# A nanobody against a DUF3892 domain

The surface covered by this nanobody consisted of one face of a short helix, the loop after it and the neighboring strands of a DUF3892 domain-containing protein from Clostridiaceae. All structures and binding effects described here were computed, not measured, and may be mistaken.

Target sequence: MKHTIVAVRKFHDGRIQSVKFKDGNVLDIDRAVDVAKAGLIDNVRVELDPTTGIEHLEPISPSGKHEKLQDFPVF

Starting nanobody: QVQLQESGGGLVQPGGSLRLSCAASGSSSPIIRMGWYRQDPGKGRELVALIWINGSTKYAGSVKGRFTISRDNAKNTVYLEMSSLKPEDTAVYYCNAKEFPNLTSYKTFWGQGTQVTVSS

Modelled complex:
């Protein structure tokens, strides 16, 4: 079953702390990346930041409502 | 409850090869990630390699290019092909699995470990 991210919680510096799914469940960002790498989240892809080596989530676009997870509704 | 059974460890000379296997049983939900960690006595476990159900992989820098992880999703079995083995690869190797029944039931399981010794 695939899951859909609809909102985010951020640290004070704007980094993503956790994500909320359409069903209301919340995962911290590290677990969400793990689930996305399994192909179980339908509206994001995993991207590697080449400067830090840290993996993060990007919304699947070209014409999506949001270009970054940081632009999702905050909860 | 997921149970993990490792096999394939042993004694090998430097430059040699070994193949580790780990079979998962008792799973009622997808095992979204499997992999291998290793541990020297008195130290914490160090990541070796991970493989996700969709085929994505991750390797520790110290083993990249020498070790290859693979999985057979039908058998819930993960393999680690180790080549060009060095004395510093000597450790107990632990199988690890993550089961994902749903977003609230993210579970991690460990095997009992299998000894790999690289020595002349």
């Amino acid at each position: 079953m695939k899951h859909t991210i609809v909102a985010v919680r951020k640290f004070h510096d704007g980094r993503i702390q956790s994500v909320k799914f359409k069903d209301g469940n919340v995962l911290d960002i590290d677990r969400a990346v793990d689930v996305a790498k399994a192909g179980l989240i339908d509206n994001v892809r995993v991207e590697l930041d080449p400067t830090t080596g840290i993996e993060h989530l990007e919304p699947i676009s070209p014409s999506g409502k949001h270009e970054k997870l940081q632009d999702f509704p905050v909860f | 409850q997921v149970q993990l059974q490792e096999s394939g460890g042993g004694l090998v000379q430097p430059g040699g090869s070994l193949r580790l296997s780990c079979a998962a049983s008792g799973s009622s939900s997808p095992i979204i990630r499997m992999g291998w960690y290793r541990q020297d006595p008195g130290k914490g476990r160090e990541l070796v390699a991970l493989i996700w159900i969709n085929g994505s992989t991750k390797y520790a820098g110290s083993v990249k290019g020498r070790f290859t992880i693979s999985r057979d999703n039908a058998k819930n079995t993960v393999y680690l092909e180790m080549s060009s083995l060095k004395p510093e690869d000597t450790a107990v190797y632990y199988c690890n699995a993550k089961e994902f029944p749903n977003l609230t039931s993210y579970k991690t399981f460990w095997g009992q470990g299998t000894q790999v010794t690289v020595s002349s």

Numbering runs sequentially along each chain, without an antibody scheme. The target's helix presented Arg31, Asp34, Val35, Lys37 and Ala38, with Leu40 just beyond. The binder's CDR1 and CDR2 met this helix, while CDR3 extended from it to target His3, Phe21, Asn25 and Leu27. Each variant was compared with the current lead, initially the starting nanobody.

## The helix face

Trp52→Leu + Ile53→Gln + Tyr106→Gly sharply reduced predicted binding. Binder Trp52 and Tyr106 had both packed against the helix and hydrogen-bonded to target Asp34, while Ile53 had touched target Ala38. The variant could not be docked reliably. Removing two large rings probably cost much of the interface, although the three effects could not be separated.

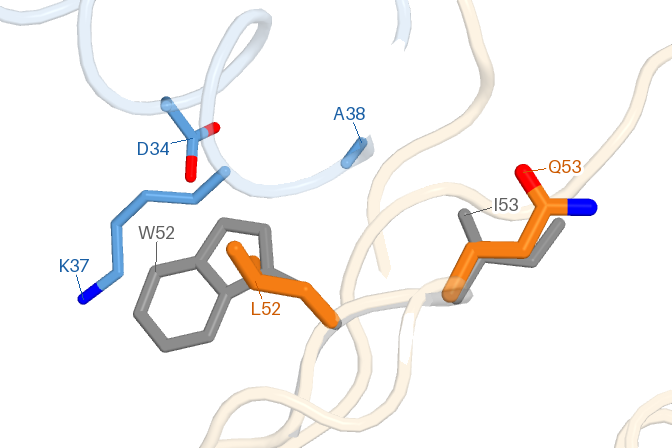
Trp52→Leu and Ile53→Gln overlaid on the earlier pose near target Asp34, Lys37 and Ala38, with old side chains gray, new ones orange and target residues blue. Here and below, any dashes link polar atoms that lie close in one sampled model; the discussion ignores those that don't recur across predictions.

Ile32→Leu, in CDR1, left predicted binding essentially unchanged. Leucine kept the contact with target Ala38 and added Asp34. CDR2 gained polar contacts but lost some packing, so the changes may have canceled out. The starting design remained the lead.

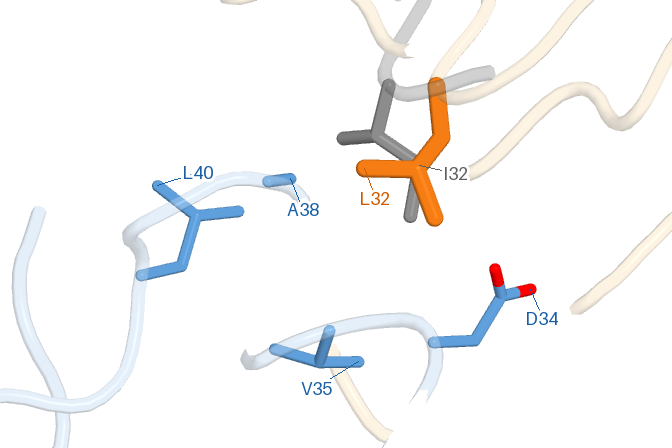
Ile32→Leu beside target Asp34, Val35, Ala38 and Leu40.

## CDR3 across the strands and helix

With Ile53→Val + Lys98→Ile + Leu103→Ile, predicted binding improved. Binder Val53 only grazed target Ala38, Ile98 gave up the lysine's salt bridge to target Asp34, and Ile103 covered the same target residues as leucine: His3, Phe21, Asn25 and Leu27. Elsewhere, binder Ile32 came to rest on target Val35. These contacts did not clearly explain the gain, and no single replacement could be credited. All three were carried forward in the new lead.

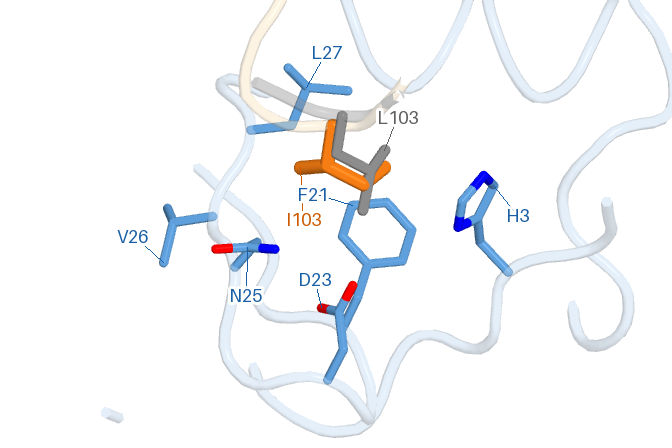
Leu103→Ile among target His3, Phe21, Asn25 and Leu27.

Tyr106→Phe was computed to be highly unfavorable. Binder Tyr106 had packed on target Arg31, Asp34 and Val35 and hydrogen-bonded to Asp34. Phenylalanine kept Arg31 and Val35 and reached target Leu27, but lost Asp34 altogether. Since the two side chains differ only by a hydroxyl, that group probably anchored the ring to the carboxylate.

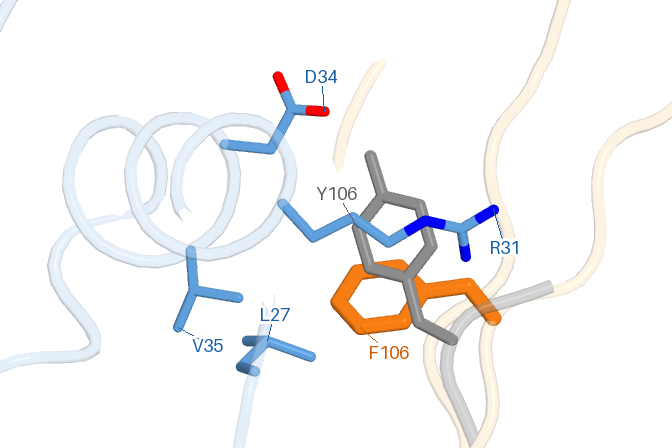
Tyr106→Phe beside target Leu27, Arg31, Asp34 and Val35.

Computed binding fell steeply with Ile32→Met + Trp52→Phe + Ile103→Leu, and no dependable complex emerged. Binder Ile32 had touched target Val35, Ile103 had covered the strands, and Trp52 had packed on target Lys37 and Ala38 while hydrogen-bonding to the Asp34 backbone. Leucine had already served at 103 in the starting design. Phenylalanine lacks tryptophan's ring NH, which made position 52 a plausible but unproven cause.

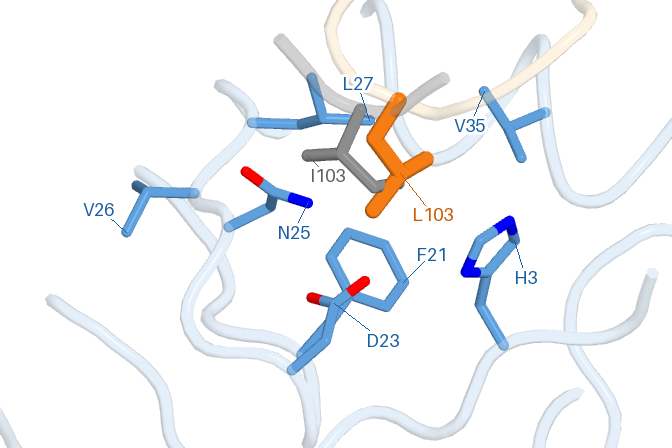
Ile103→Leu near target His3, Phe21, Asn25 and Leu27.

Trp52→Asp + Ile103→Leu + Tyr106→Glu was predicted to be damaging, and the binder shifted on the target. Leu103 kept the strand contacts. In place of the rings' hydrogen bonds to target Asp34, binder Asp52 formed a salt bridge with target Lys37, and Glu106 formed one with target Arg31. However, Asp52 also lay near the like charges of target Asp34 and Glu55. The new ion pairs apparently could not offset that repulsion and the lost aromatic packing.

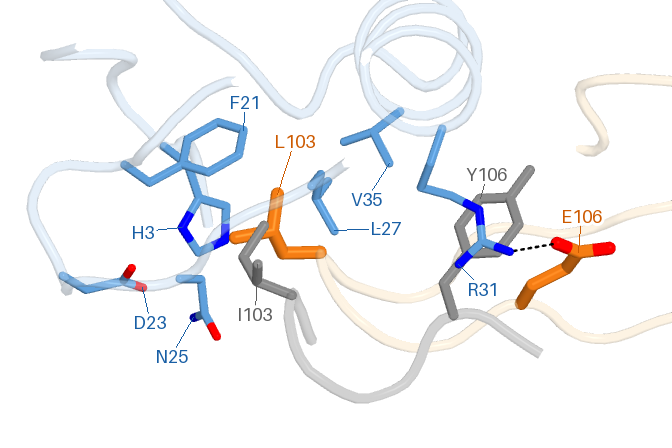
Ile103→Leu and Tyr106→Glu with target His3, Phe21, Leu27, Arg31 and Val35.

The variant Trp52→His + Phe100→Val + Ile103→His suffered a large drop in predicted binding. Binder Phe100 had covered target Val35 and Leu40, between Trp52 on the helix and Ile103 on the strands. The modelled placement became too uncertain to assign new contacts. Smaller or more polar side chains may have weakened all three patches at once.

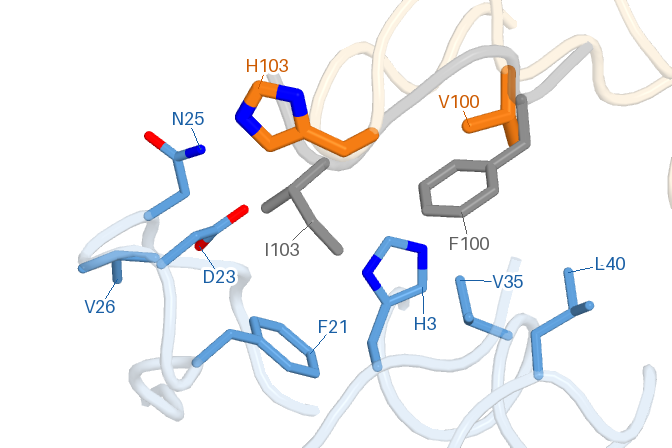
Phe100→Val and Ile103→His overlaid on the earlier pose near target His3, Phe21, Val35 and Leu40.

Phe100→Met, made alone, lowered computed binding. Methionine still touched target Val35 but no longer met Leu40, and binder Ile32 and Tyr106 lost their own contacts with Val35. A flexible chain seemed to fill this nonpolar patch less well than a broad, rigid ring.

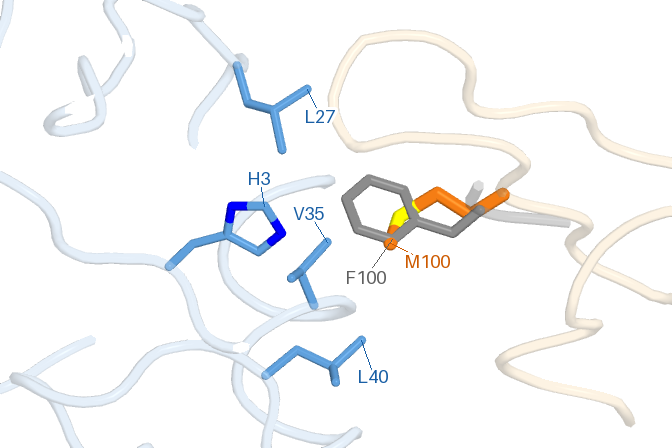
Phe100→Met near target Leu27, Val35 and Leu40.

## Around the end of the helix

Met34→Thr + Trp52→Tyr + Tyr106→Phe was predicted to be severely damaging, leaving no credible binding geometry. Binder Met34 had made no lasting target contact, whereas Trp52 and Tyr106 had both engaged target Asp34. Phe106 had already been strongly unfavorable alone, so little could be inferred about the other two replacements.

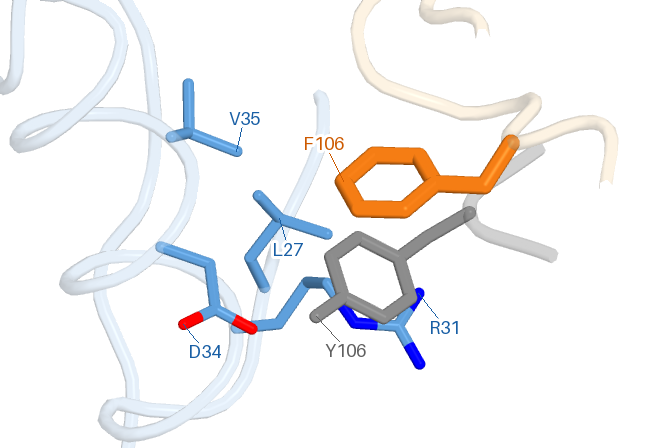
Tyr106→Phe with target Leu27, Arg31, Asp34 and Val35.

Predicted binding was also greatly reduced by Ile32→Trp + Asn54→His + Tyr106→Lys. Binder Asn54 had hydrogen-bonded to the backbone of target Lys37 and Ala38 at the helix end, with Ile32 and Tyr106 resting on target Val35. The variant's position could not be established. Crowding by tryptophan, loss of the asparagine's bonds and a lysine placed near target Arg31 were all possible causes.

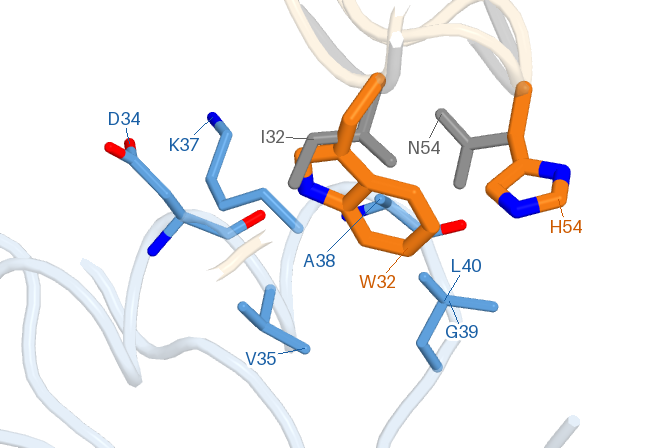
Ile32→Trp and Asn54→His overlaid on the earlier pose near target Val35, Lys37, Ala38 and Leu40.

Ile32→Met by itself proved advantageous in the prediction. Where isoleucine had packed only on target Val35, methionine lay across Asp34, Val35, Ala38 and Leu40. Its longer, unbranched chain probably followed this surface more closely. Binder Trp52 also regained a hydrogen bond to target Asp34, and Phe100 reached target Leu27. Met32 joined the current lead, and was thus an unlikely culprit in the earlier triple variant that contained it.

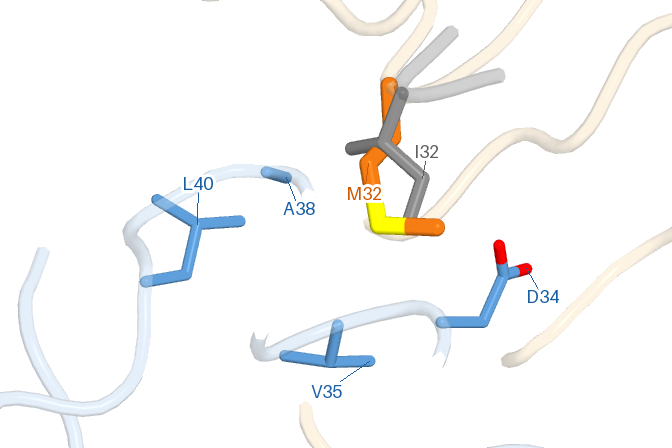
Ile32→Met beside target Asp34, Val35, Ala38 and Leu40.

## The nonpolar patch around target Val35

Phe100→Arg sent computed binding far down. Of the ring's three target partners, Leu27, Val35 and Leu40, arginine kept only Val35, and it formed no salt bridge. Binder Tyr106 also lost its hold on target Asp34. As with methionine here, coverage shrank, and an unpaired charge on a nonpolar surface probably added to the cost.

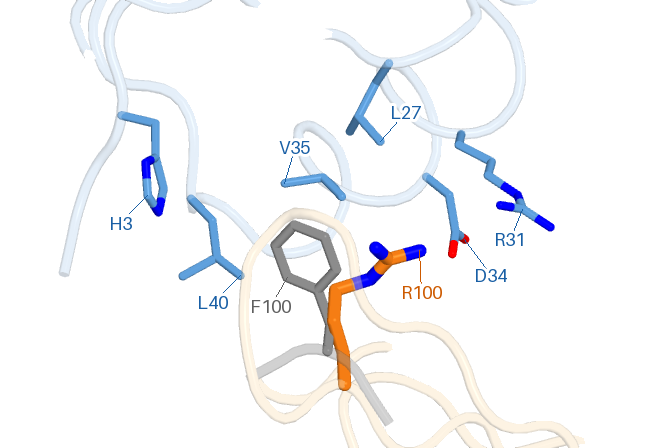
Phe100→Arg near target Leu27, Asp34, Val35 and Leu40.

Met32→Lys was computed to be strongly unfavorable. Methionine's broad packing gave way to a glancing contact with target Leu40, and binder Phe100 and Tyr106 each lost some packing. Lysine is similarly long and flexible, so its charged tip, which prefers water, was the likely problem.

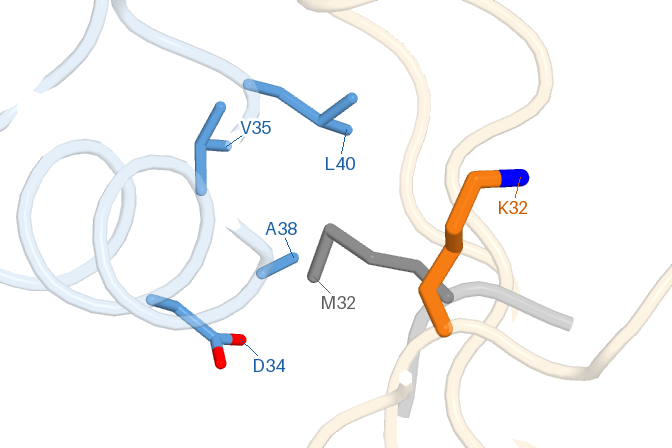
Met32→Lys beside target Asp34, Val35, Ala38 and Leu40.

## CDR3 beside target Arg31 and Asp34

A large loss of predicted binding followed Ile98→Tyr. Binder Ile98 had only brushed target Asp34, and tyrosine did little more, skimming Arg31 and Asp34. The losses lay nearby: binder Met32 left target Leu40, Phe100 left target Leu27, and Tyr106 lost its hydrogen bond. The bulky ring may have displaced its neighbors.

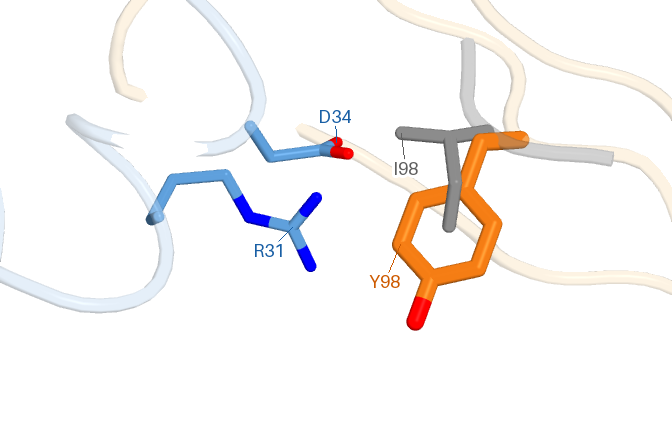
Ile98→Tyr near target Arg31 and Asp34.

Tyr106→Phe, now in the lead carrying Met32, again reduced predicted binding greatly. The ring once more exchanged target Asp34 for Leu27, while binder Arg33 came close to the like charge of target Arg31. The extra packing from Met32 evidently did not make the hydroxyl dispensable.

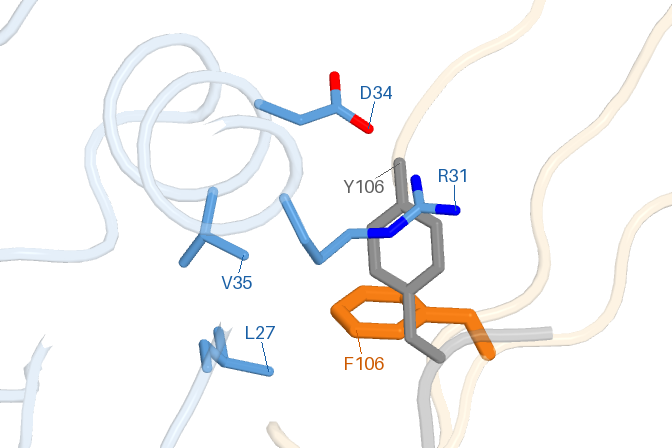
Tyr106→Phe among target Leu27, Arg31, Asp34 and Val35.

Tyr106→Trp was likewise predicted to be very damaging. Tryptophan packed on target Leu27 and Arg31 but lost both Asp34 and Val35, and binder Met32 lost target Val35 and Leu40. Although indole can donate a hydrogen bond, it made none to Asp34, suggesting that the donor's position mattered as much as its presence.

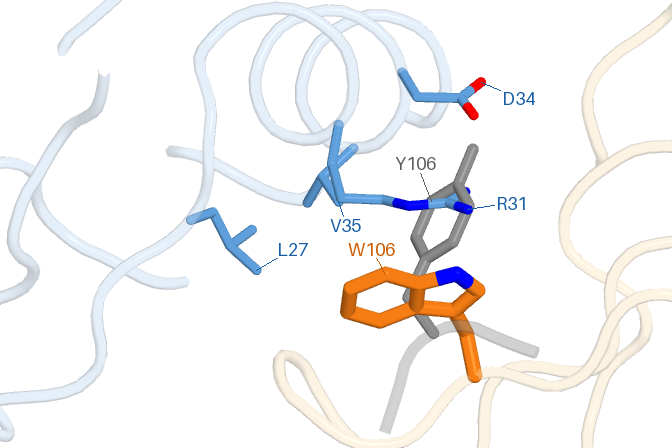
Tyr106→Trp near target Leu27, Arg31, Asp34 and Val35.

## What the target favors

The best design carried Ile32→Met + Ile53→Val + Lys98→Ile + Leu103→Ile. Its predicted binding was much improved over the start, and its interface was modelled with confidence.

Final nanobody: QVQLQESGGGLVQPGGSLRLSCAASGSSSPIMRMGWYRQDPGKGRELVALIWVNGSTKYAGSVKGRFTISRDNAKNTVYLEMSSLKPEDTAVYYCNAIEFPNITSYKTFWGQGTQVTVSS

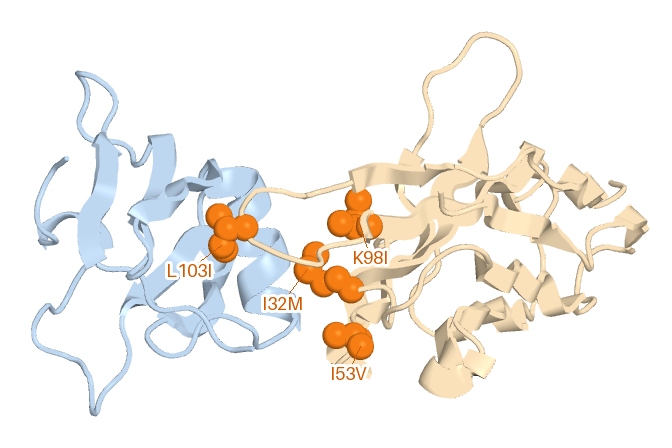
The final complex, with the target pale blue, the binder pale orange and side chains that differ from the start as orange spheres.

The predictions favored a binder that surrounded target Asp34 with polar partners: a salt bridge from Arg33 and hydrogen bonds from Trp52 and Tyr106. Tyrosine at 106 had the clearest support, since neither phenylalanine nor tryptophan could stand in for it. Every variant lacking Trp52 also fared worse, although that residue was never replaced alone.

Next to this polar center, target Leu27, Val35, Ala38 and Leu40 favored nonpolar cover, from a long, flexible methionine at binder position 32 and a phenylalanine ring at 100. An aliphatic residue at 103 covered target His3, Phe21 and Asn25. At the rim, binder Asn54 and Ser56 hydrogen-bonded to the backbone at the helix end, and Lys58 paired with target Glu55, though these contacts were not tested individually.

The predictions argued against positive charge at binder positions 32 and 100, a bulky ring at 98, and trading the aromatic pair at 52 and 106 for acidic residues, even when new salt bridges resulted.